# A nanobody against a strand of an isochorismatase-like protein

A protein surface that mixes exposed backbone, charged side chains and hydrophobic patches poses an awkward chemical problem: a binder must cover the greasy parts while replacing the water it strips from the polar ones. Here that surface belonged to a bacterial isochorismatase-like domain-containing protein, and the binder was a nanobody. All structures and outcomes described are computed predictions, and none came from an assay.

Target sequence: MKKALIVIDVQNDYFEGGKYPLHKPQEALHQINRLEAYFKKIQQPIIYVQHINLMKGASFFEVNTSGVELHHDLNIGSKAIIIEKQYPNSFFKTNLLEILKNHAIEALVITGMMTHMCIDSTTRAAKEHGFNNLLIHDATATRDLVSADGKKVLATDVQTAYLWALMNFSQILSTNEFLENE

Starting nanobody: DVQLVESGGGLVQAGGSLRLSCAASGFTFSDYTMYWGRQAPGKGREWVSGISYTGYTKAYASSVKGRFTISRDNAKNTLYLQMNNLKPEDTALYYCVKSPYPEDGIYRDVDELGYWGQGTQVTVSS

Structure prediction before any mutation:
């Protein structure tokens, strides 16, 4: 089964010193680096999705800032493809589907940020397009959320809830489980 | 007919600067990802930089990041490469490259970039 690694929104604003730091984003990045090495070894596509907020003064990922750039510790190689998006769903108003079809991709290895937003929407859309999804849960990250009435939902609880729901749209694996089964 | 006409090359001393231009015609420039590639004497083609069709996303080879800046002016159908702090190893024929499909991503593999222009020579002396 021909696979592509999809690295969603791993950008400087989600990390320490950025405008929207996540819960333990570096741990997810470390797993992504392992997956990058594997996909480079098997010479399969790695697609980086860069979210760009076009509104001047945007709270994060503002166009033409250092915060919007793909994280400097990503190992972007010669087989990489970089696409931009303005919506959570990586397929919406992008050429992602055409790229995947042109490379005869059958399975998506899904990583990146945030678990409850861009990962969620992209995973569901990929299932609708007929792809076999492998969501690598320890290569994703999210943040604490606050409800309308002020109650805090911890990032770990957000992660657990969204991964549970996404089992209906994707196989869920750790990085180790994925690499051991290859 | 797709035409890509590079200009701005020349002889420059190490540490100097040049600005390359590429005048594009025969297609809707604002629909296509564009690249700069180069070929040094006796070597294969090398990916240098890419810019998305919108201009919002830019990518650079590690050998030029921080020294080179890609830009585009969609109103003038022109691609640019600002090259600062030039080194002798930057000596090459520099090519403007048009992606094969509209609204495509930025590719980094020289074999997937698309249509290459004629090139403009950049020579950096020590």
């Amino acid at each position: 089964m021909k696979k592509a690694l999809i690295v969603i929104d791993v950008q400087n604003d989600y990390f320490e010193g950025g405008k929207y730091p996540l819960h333990k984003p570096q741990e997810a990045l470390h797993q992504i680096n392992r997956l990058e090495a594997y996909f480079k070894k098997i010479q399969q596509p790695i697609i980086y999705v860069q979210h760009i907020n076009l509104m001047k003064g945007a709270s994060f990922f503002e166009v033409n800032t250092s915060g919007v750039e793909l994280h400097h510790d990503l190992n972007i190689g010669s087989k990489a493809i970089i696409i931009e998006k303005q919506y959570p769903n990586s397929f919406f108003k992008t050429n992602l589907l055409e790229i995947l079809k042109n490379h005869a991709i059958e399975a998506l290895v899904i990583t990146g940020m945030m678990t409850h937003m861009c990962i969620d929407s992209t995973t569901r859309a990929a299932k609708e397009h007929g792809f076999n999804n492998l969501l690598i849960h320890d290569a994703t990250a999210t943040r604490d959320l606050v409800s309308a009435d002020g109650k805090k939902v911890l990032a770990t609880d957000v992660q657990t809830a969204y991964l549970w729901a996404l089992m209906n749209f994707s196989q869920i694996l750790s990085t180790n489980e994925f690499l051991e089964n290859e | 007919d797709v035409q890509l006409v590079e200009s701005g090359g020349g002889l420059v001393q190490a540490g100097g600067s040049l600005r390359l231009s590429c005048a594009a015609s025969g297609f809707t420039f604002s629909d296509y990802t564009m690249y700069w590639g180069r070929q040094a004497p006796g070597k294969g083609r090398e990916w240098v930089s890419g810019i998305s069709y919108t201009g919002y996303t830019k990518a650079y080879a590690s050998s030029v990041k921080g020294r080179f800046t890609i830009s585009r002016d969609n109103a003038k159908n022109t691609l640019y490469l600002q090259m600062n702090n030039l080194k002798p190893e930057d000596t090459a024929l520099y090519y403007c490259v048009k992606s094969p499909y509209p609204e495509d991503g930025i590719y980094r593999d020289v074999d997937e970039l698309g249509y290459w222009g004629q090139g403009t020579q950049v020579t950096v002396s020590s």

Numbering is sequential along each chain and follows no antibody scheme. In the starting model, the binder's CDR2 gathered around the target's Glu84, while CDR3 ran along the target's Ser78 to Ile82 and reached its helical residues Asn95 and His103. Each round applied one or two swaps to the working design, the best so far, and was judged against it.

## Around both binding loops

In round 1, E103K, swapped into the starting design, was predicted to boost binding. The binder's Glu103, in CDR3, had hydrogen-bonded through its backbone to the target's Asn95, and lysine did the same. Reversing the charge may have improved the longer-range electrostatics, but no new contact explained the gain. Lys103 was carried forward.

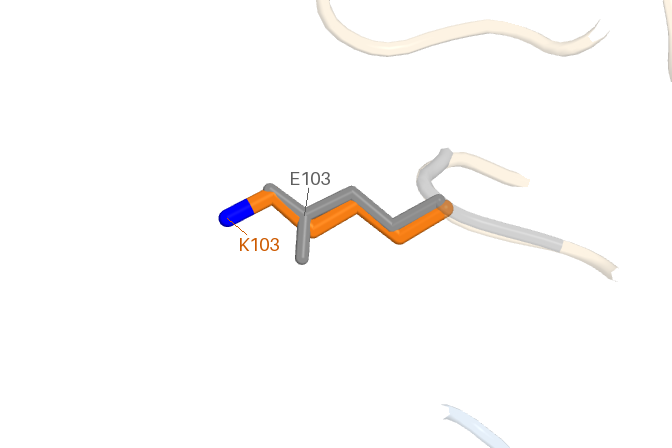
The E103K swap, with the old side chain gray and the new one orange; target residues, blue in these close-ups, are too distant to be drawn here. Dashes in these pictures mark polar contacts in a single prediction; the description keeps to bonds found in a majority of the models.

Taken on its own in round 2, T57R appeared to disfavor predicted binding strongly. The binder's Thr57, in CDR2, had packed against the target's Glu84 and hydrogen-bonded to it through both backbone and side chain. With arginine, the model could not place the nanobody reliably. Its charge should complement glutamate, but such a long side chain probably did not fit.

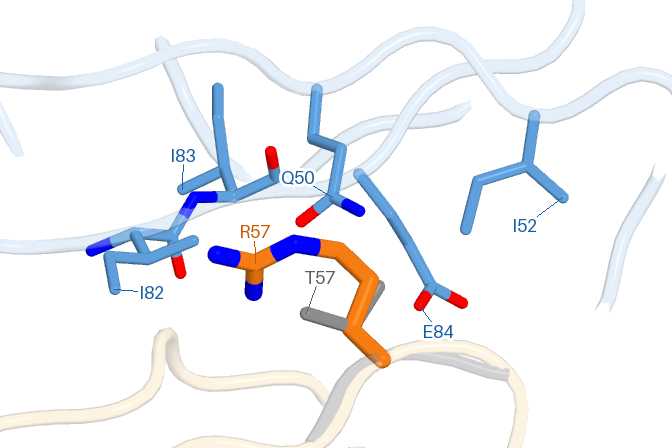
T57R, laid onto the earlier design's pose, beside the target's Gln50, Ile52, Ile82 and Glu84.

For D109W in round 3, predicted binding went down. The binder's Asp109, in CDR3, had made a backbone-to-backbone hydrogen bond with the target's Ser78 and a salt bridge with its Lys79. Tryptophan gave up both to lie against Lys79 and Ile81, and the binder's Arg108 picked up the target's Ala80. The extra packing apparently did not repay the lost polar bonds.

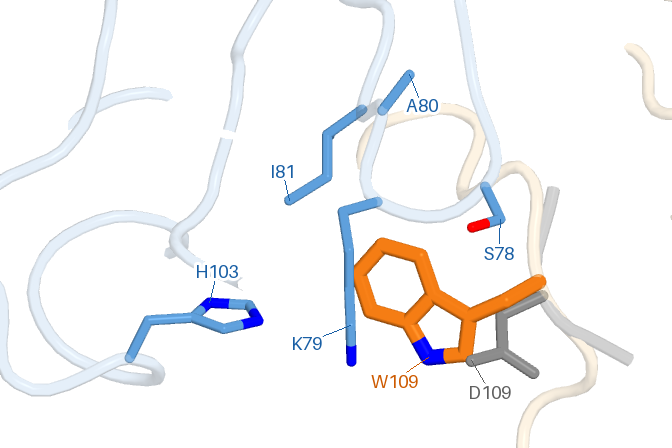
D109W beside the target's Ser78, Lys79 and Ile81.

Introduced in round 4, Y53H was predicted to leave binding essentially unaltered. The binder's Tyr53, in CDR2, had only grazed the target's Lys93, and histidine found no lasting partner. The binder's Tyr56 also slipped off the target's Ile52, at no evident cost. Position 53 seemed peripheral, and the working design kept its tyrosine.

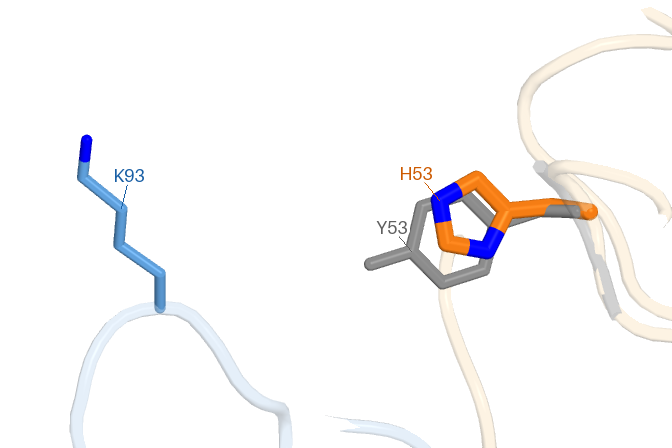
Y53H near the target's Lys93.

## CDR3 along the strand and helix

By itself, Y107F in round 5 appeared highly unfavorable for predicted binding. The binder's Tyr107 had rested against the target's Ile81 and His103, whereas the phenylalanine variant had no dependable docked arrangement. Only a hydroxyl had been removed, which suggested that it mattered, although no hydrogen bond to the target accounted for this.

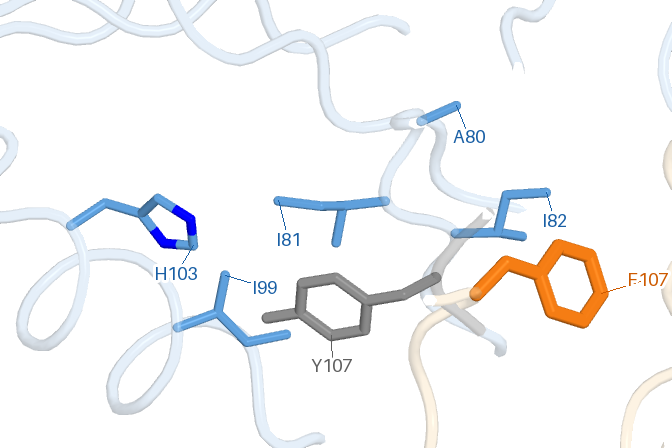
Y107F among the target's Ile81, Ile99 and His103.

With G105V in round 6, predicted binding fell steeply. The binder's Gly105 had lightly brushed the target's Ile81, Ile82, Ile83, Asn95 and Ile99. Valine packed against Ile81, Ile83 and Ile99, and the binder's Asp109 gained packing on the target's Lys79. However, the binder's Asp104 lost a hydrogen bond to the target's Asn95, and its Tyr107 left the target's His103. What looked like a hydrophobic pocket to fill was probably space the loop needed to sit close.

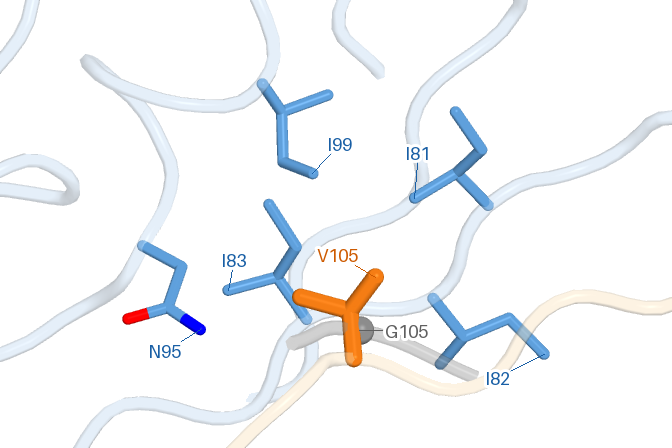
G105V facing the target's Ile81, Ile83, Asn95 and Ile99.

Swapped into the working design in round 7, D104Q was predicted to impair binding severely. The binder's Asp104 had hydrogen-bonded to the target's Asn95, which glutamine scarcely reached. Glutamine can make hydrogen bonds too, so aspartate's shorter length or its charge was likely what suited this spot.

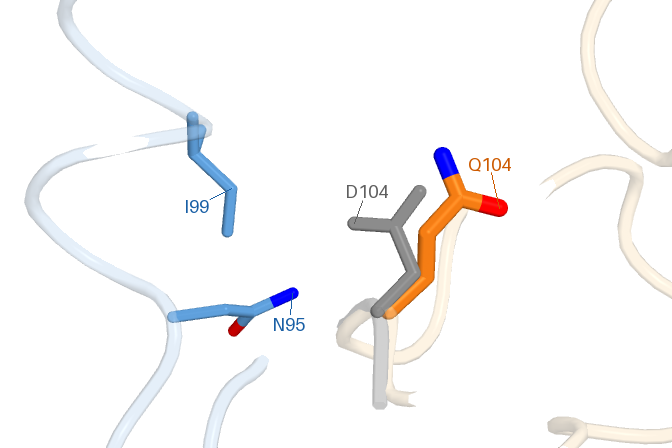
D104Q near the target's Asn95 and Ile99.

Taken together in round 8, D104Q and D109T appeared to disfavor predicted binding heavily. The two binder aspartates had held the target's Asn95 on one side and its Ser78 and Lys79 on the other, and without them no convincing complex emerged. Since D104Q was already damaging alone, the threonine's share could not be judged.

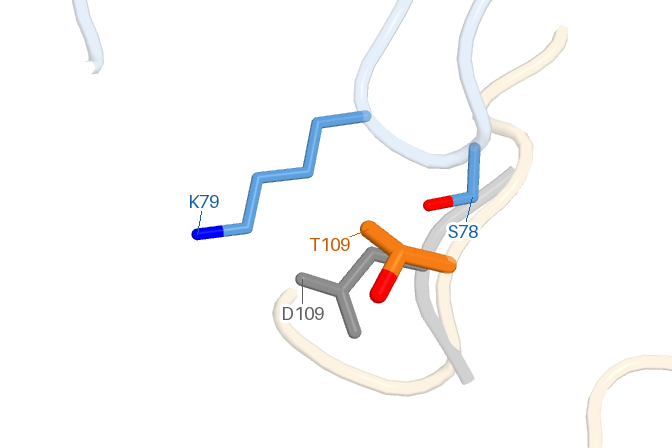
D109T, one of the two swaps, beside the target's Ser78 and Lys79.

For I106V in round 9, the predicted direction was downward. Like isoleucine, valine at binder position 106 paired its backbone with the target's Ile82, but over in CDR2, Thr57 stopped packing on the target's Glu84. Removing one methyl group may have subtly changed how the two loops sat together.

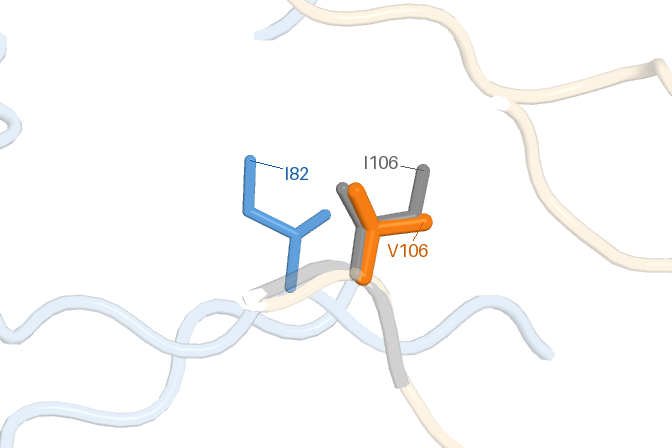
I106V next to the target's Ile82.

Introduced together in round 10, A59V and Y107L were predicted to weaken binding. In the binder's CDR2, Val59 packed on the target's Ile82, which alanine had hardly touched, and in CDR3 Arg108 gained the target's Ala80. Leu107 kept the target's Ile81 but lost its His103. That loss was a plausible cause, though the swaps were not separated, and it remained unclear why this variant fared less badly than Y107F.

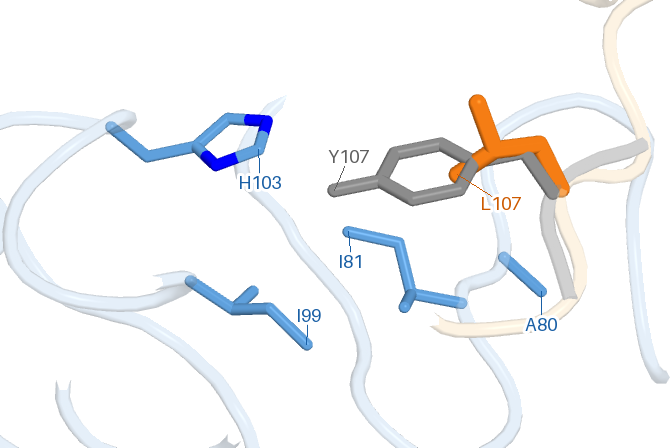
Y107L, one of the two swaps, with the target's Ile81, Ile99 and His103.

## The Glu84 patch and the loop before the strand

Taken alone in round 11, Y56R appeared to disfavor predicted binding sharply. Arginine kept all of the binder tyrosine's packing partners, the target's Ile52, Leu54, Val63 and Glu84, and added a salt bridge to Glu84. Its neighbors fared less well: the binder's Thr54 and Thr57 both lost their packing on Glu84, and Thr57 lost its backbone hydrogen bond there while gaining a bond to the target's Gln50. The salt bridge seemed to come at the expense of the existing network, and arginine was probably a poorer cover for this hydrophobic patch than a ring.

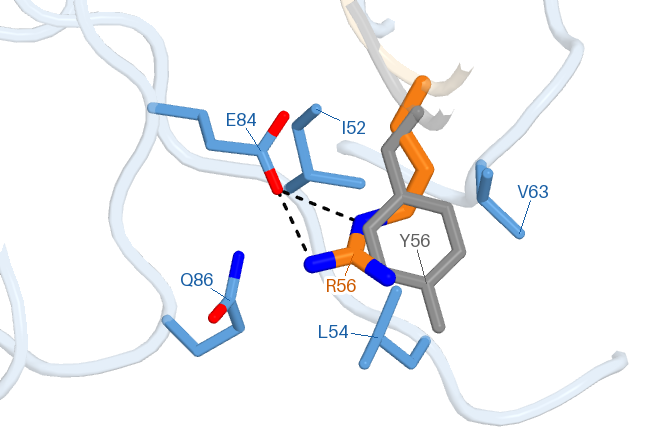
Y56R against the target's Ile52, Leu54, Val63 and Glu84.

With T57S and Y101D in round 12, predicted binding went up. The binder's Ser57 kept the backbone hydrogen bond to the target's Glu84, but exchanged threonine's side-chain bond and packing there for a hydrogen bond to the target's Gln50. In CDR3, neither Tyr101 nor Asp101 held a stable contact with the target. A smaller hydroxyl-bearing residue may have fitted position 57 better, but an indirect effect of Asp101 was also possible. Both swaps entered the working design.

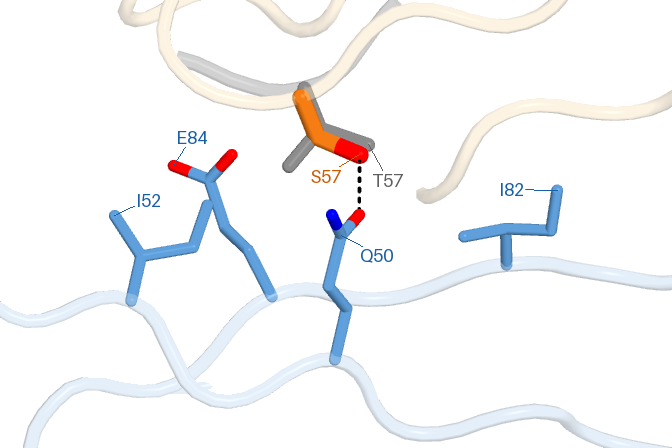
T57S, one of the two swaps, among the target's Gln50, Ile52, Ile82 and Glu84.

Swapped in together in round 13, R108K and D109W were predicted to impair binding badly. The binder's Arg108 had lain against the target's Ile76 and Ser78. Lysine packed on Ile76 and Ala80 and hydrogen-bonded to the backbone of each. Meanwhile, the binder's Trp109 again traded aspartate's bonds to the target's Ser78 and Lys79 for packing on Lys79 and Ile81. Tryptophan had already hurt on its own, so lysine's contribution was uncertain.

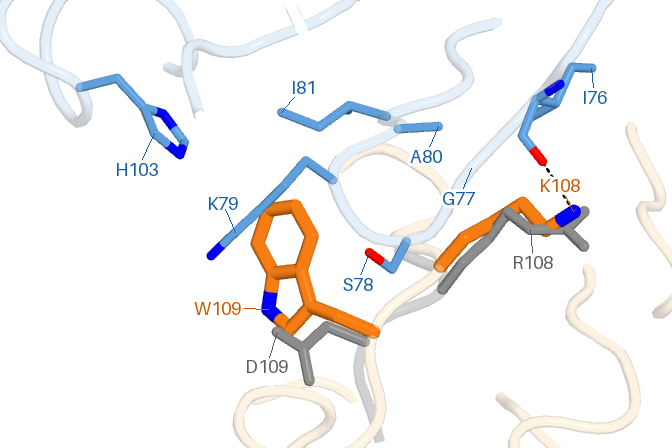
R108K and D109W along the target's Ile76, Ser78, Lys79, Ala80 and Ile81.

As a pair in round 14, Y56M and A59L appeared to disfavor predicted binding greatly. The binder's Met56 touched the same four target residues as tyrosine. Its Leu59 reached the target's Ile76 and Ile82, while its Arg108 shifted from Ile76 to the target's Ala80. Either the loss of the rigid ring or crowding by leucine could have been responsible.

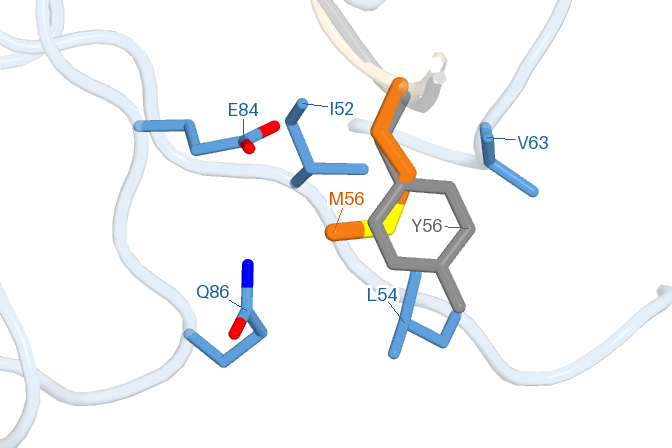
Y56M, one of the two swaps, against the target's Ile52, Leu54, Val63 and Glu84.

For Y56R with D104Y in round 15, predicted binding dropped a long way. This time the binder's Arg56 made no salt bridge and lost the target's Ile52. The binder's Thr54 stopped packing on the target's Glu84, and its Arg108 again moved from the target's Ile76 to Ala80. Binder Asp104 only skimmed the target's Asn95 and Ile99 in this working design, and tyrosine merely brushed Asn95. Given round 11, arginine could have explained the drop by itself.

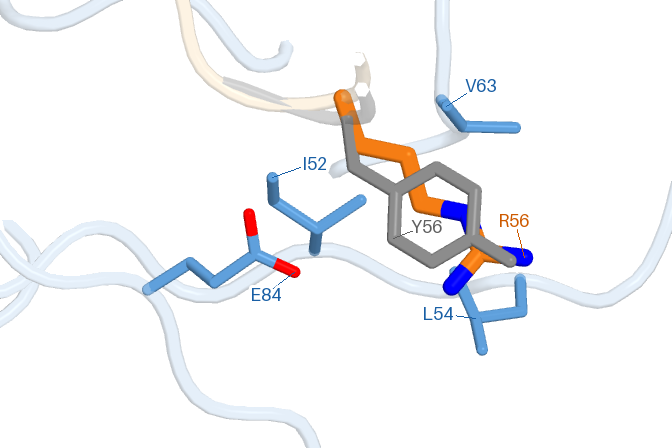
Y56R, one of the two swaps, beside the target's Ile52, Leu54, Val63 and Glu84.

Swapped into the working design in round 16, R108H was predicted to boost binding. The binder's His108 retained arginine's packing on the target's Ile76 and Ser78 and added Ala80 and Ile82. It also made two hydrogen bonds to the backbone of Ala80, one from its main chain and one from its side chain. The compact ring seemed to fit against the start of the strand while satisfying its exposed polar groups. His108 was kept.

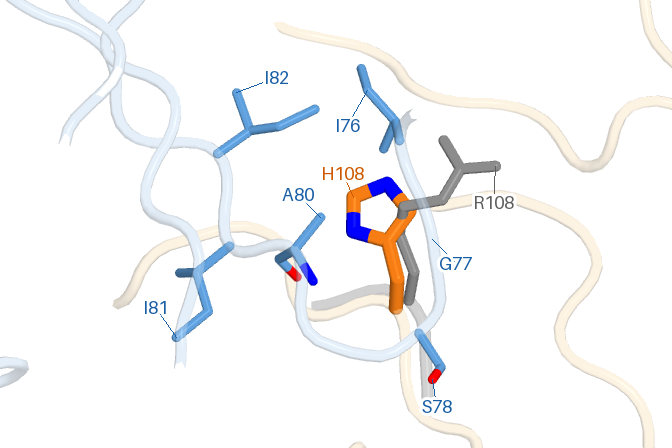
R108H among the target's Ile76, Ser78, Ala80 and Ile82.

## The assembled interface

The best design carried T57S, Y101D, E103K and R108H. It was predicted to bind far better than the starting nanobody, with a confidently modelled interface. In that model the binder's Ser57 hydrogen-bonded to both Gln50 and Glu84 of the target, and its Asp104 again bonded to the target's Asn95.

Final sequence: DVQLVESGGGLVQAGGSLRLSCAASGFTFSDYTMYWGRQAPGKGREWVSGISYTGYSKAYASSVKGRFTISRDNAKNTLYLQMNNLKPEDTALYYCVKSPDPKDGIYHDVDELGYWGQGTQVTVSS

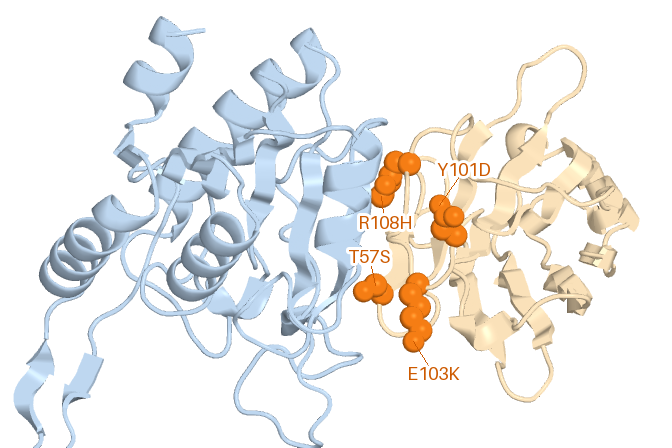
The whole final complex, with the target pale blue, the binder pale orange and the side chains that differ from the start shown as orange spheres.

## What this target wants

In CDR2, the predictions favored small hydroxyl-bearing residues around the target's Glu84, namely Ser52, Thr54 and Ser57, with the binder's Tyr56 covering the target's Ile52, Leu54 and Val63. Arginine at binder position 56 or 57 was strongly disfavored despite the nearby negative charge. Residues larger than alanine at 59 brought no benefit, though they were tried only in pairs.

In CDR3, the predictions favored close pairing with the target's backbone: binder Ile106 with Ile82, His108 with Ala80, and Asp109 with Ser78. They preferred lysine to glutamate at binder position 103, a short acid at 104 for the target's Asn95, glycine at 105, tyrosine at 107 against the target's Ile81 and His103, and an acid at 109 for its Lys79. The main thing they argued against was adding bulk or a new contact at the price of these existing polar bonds.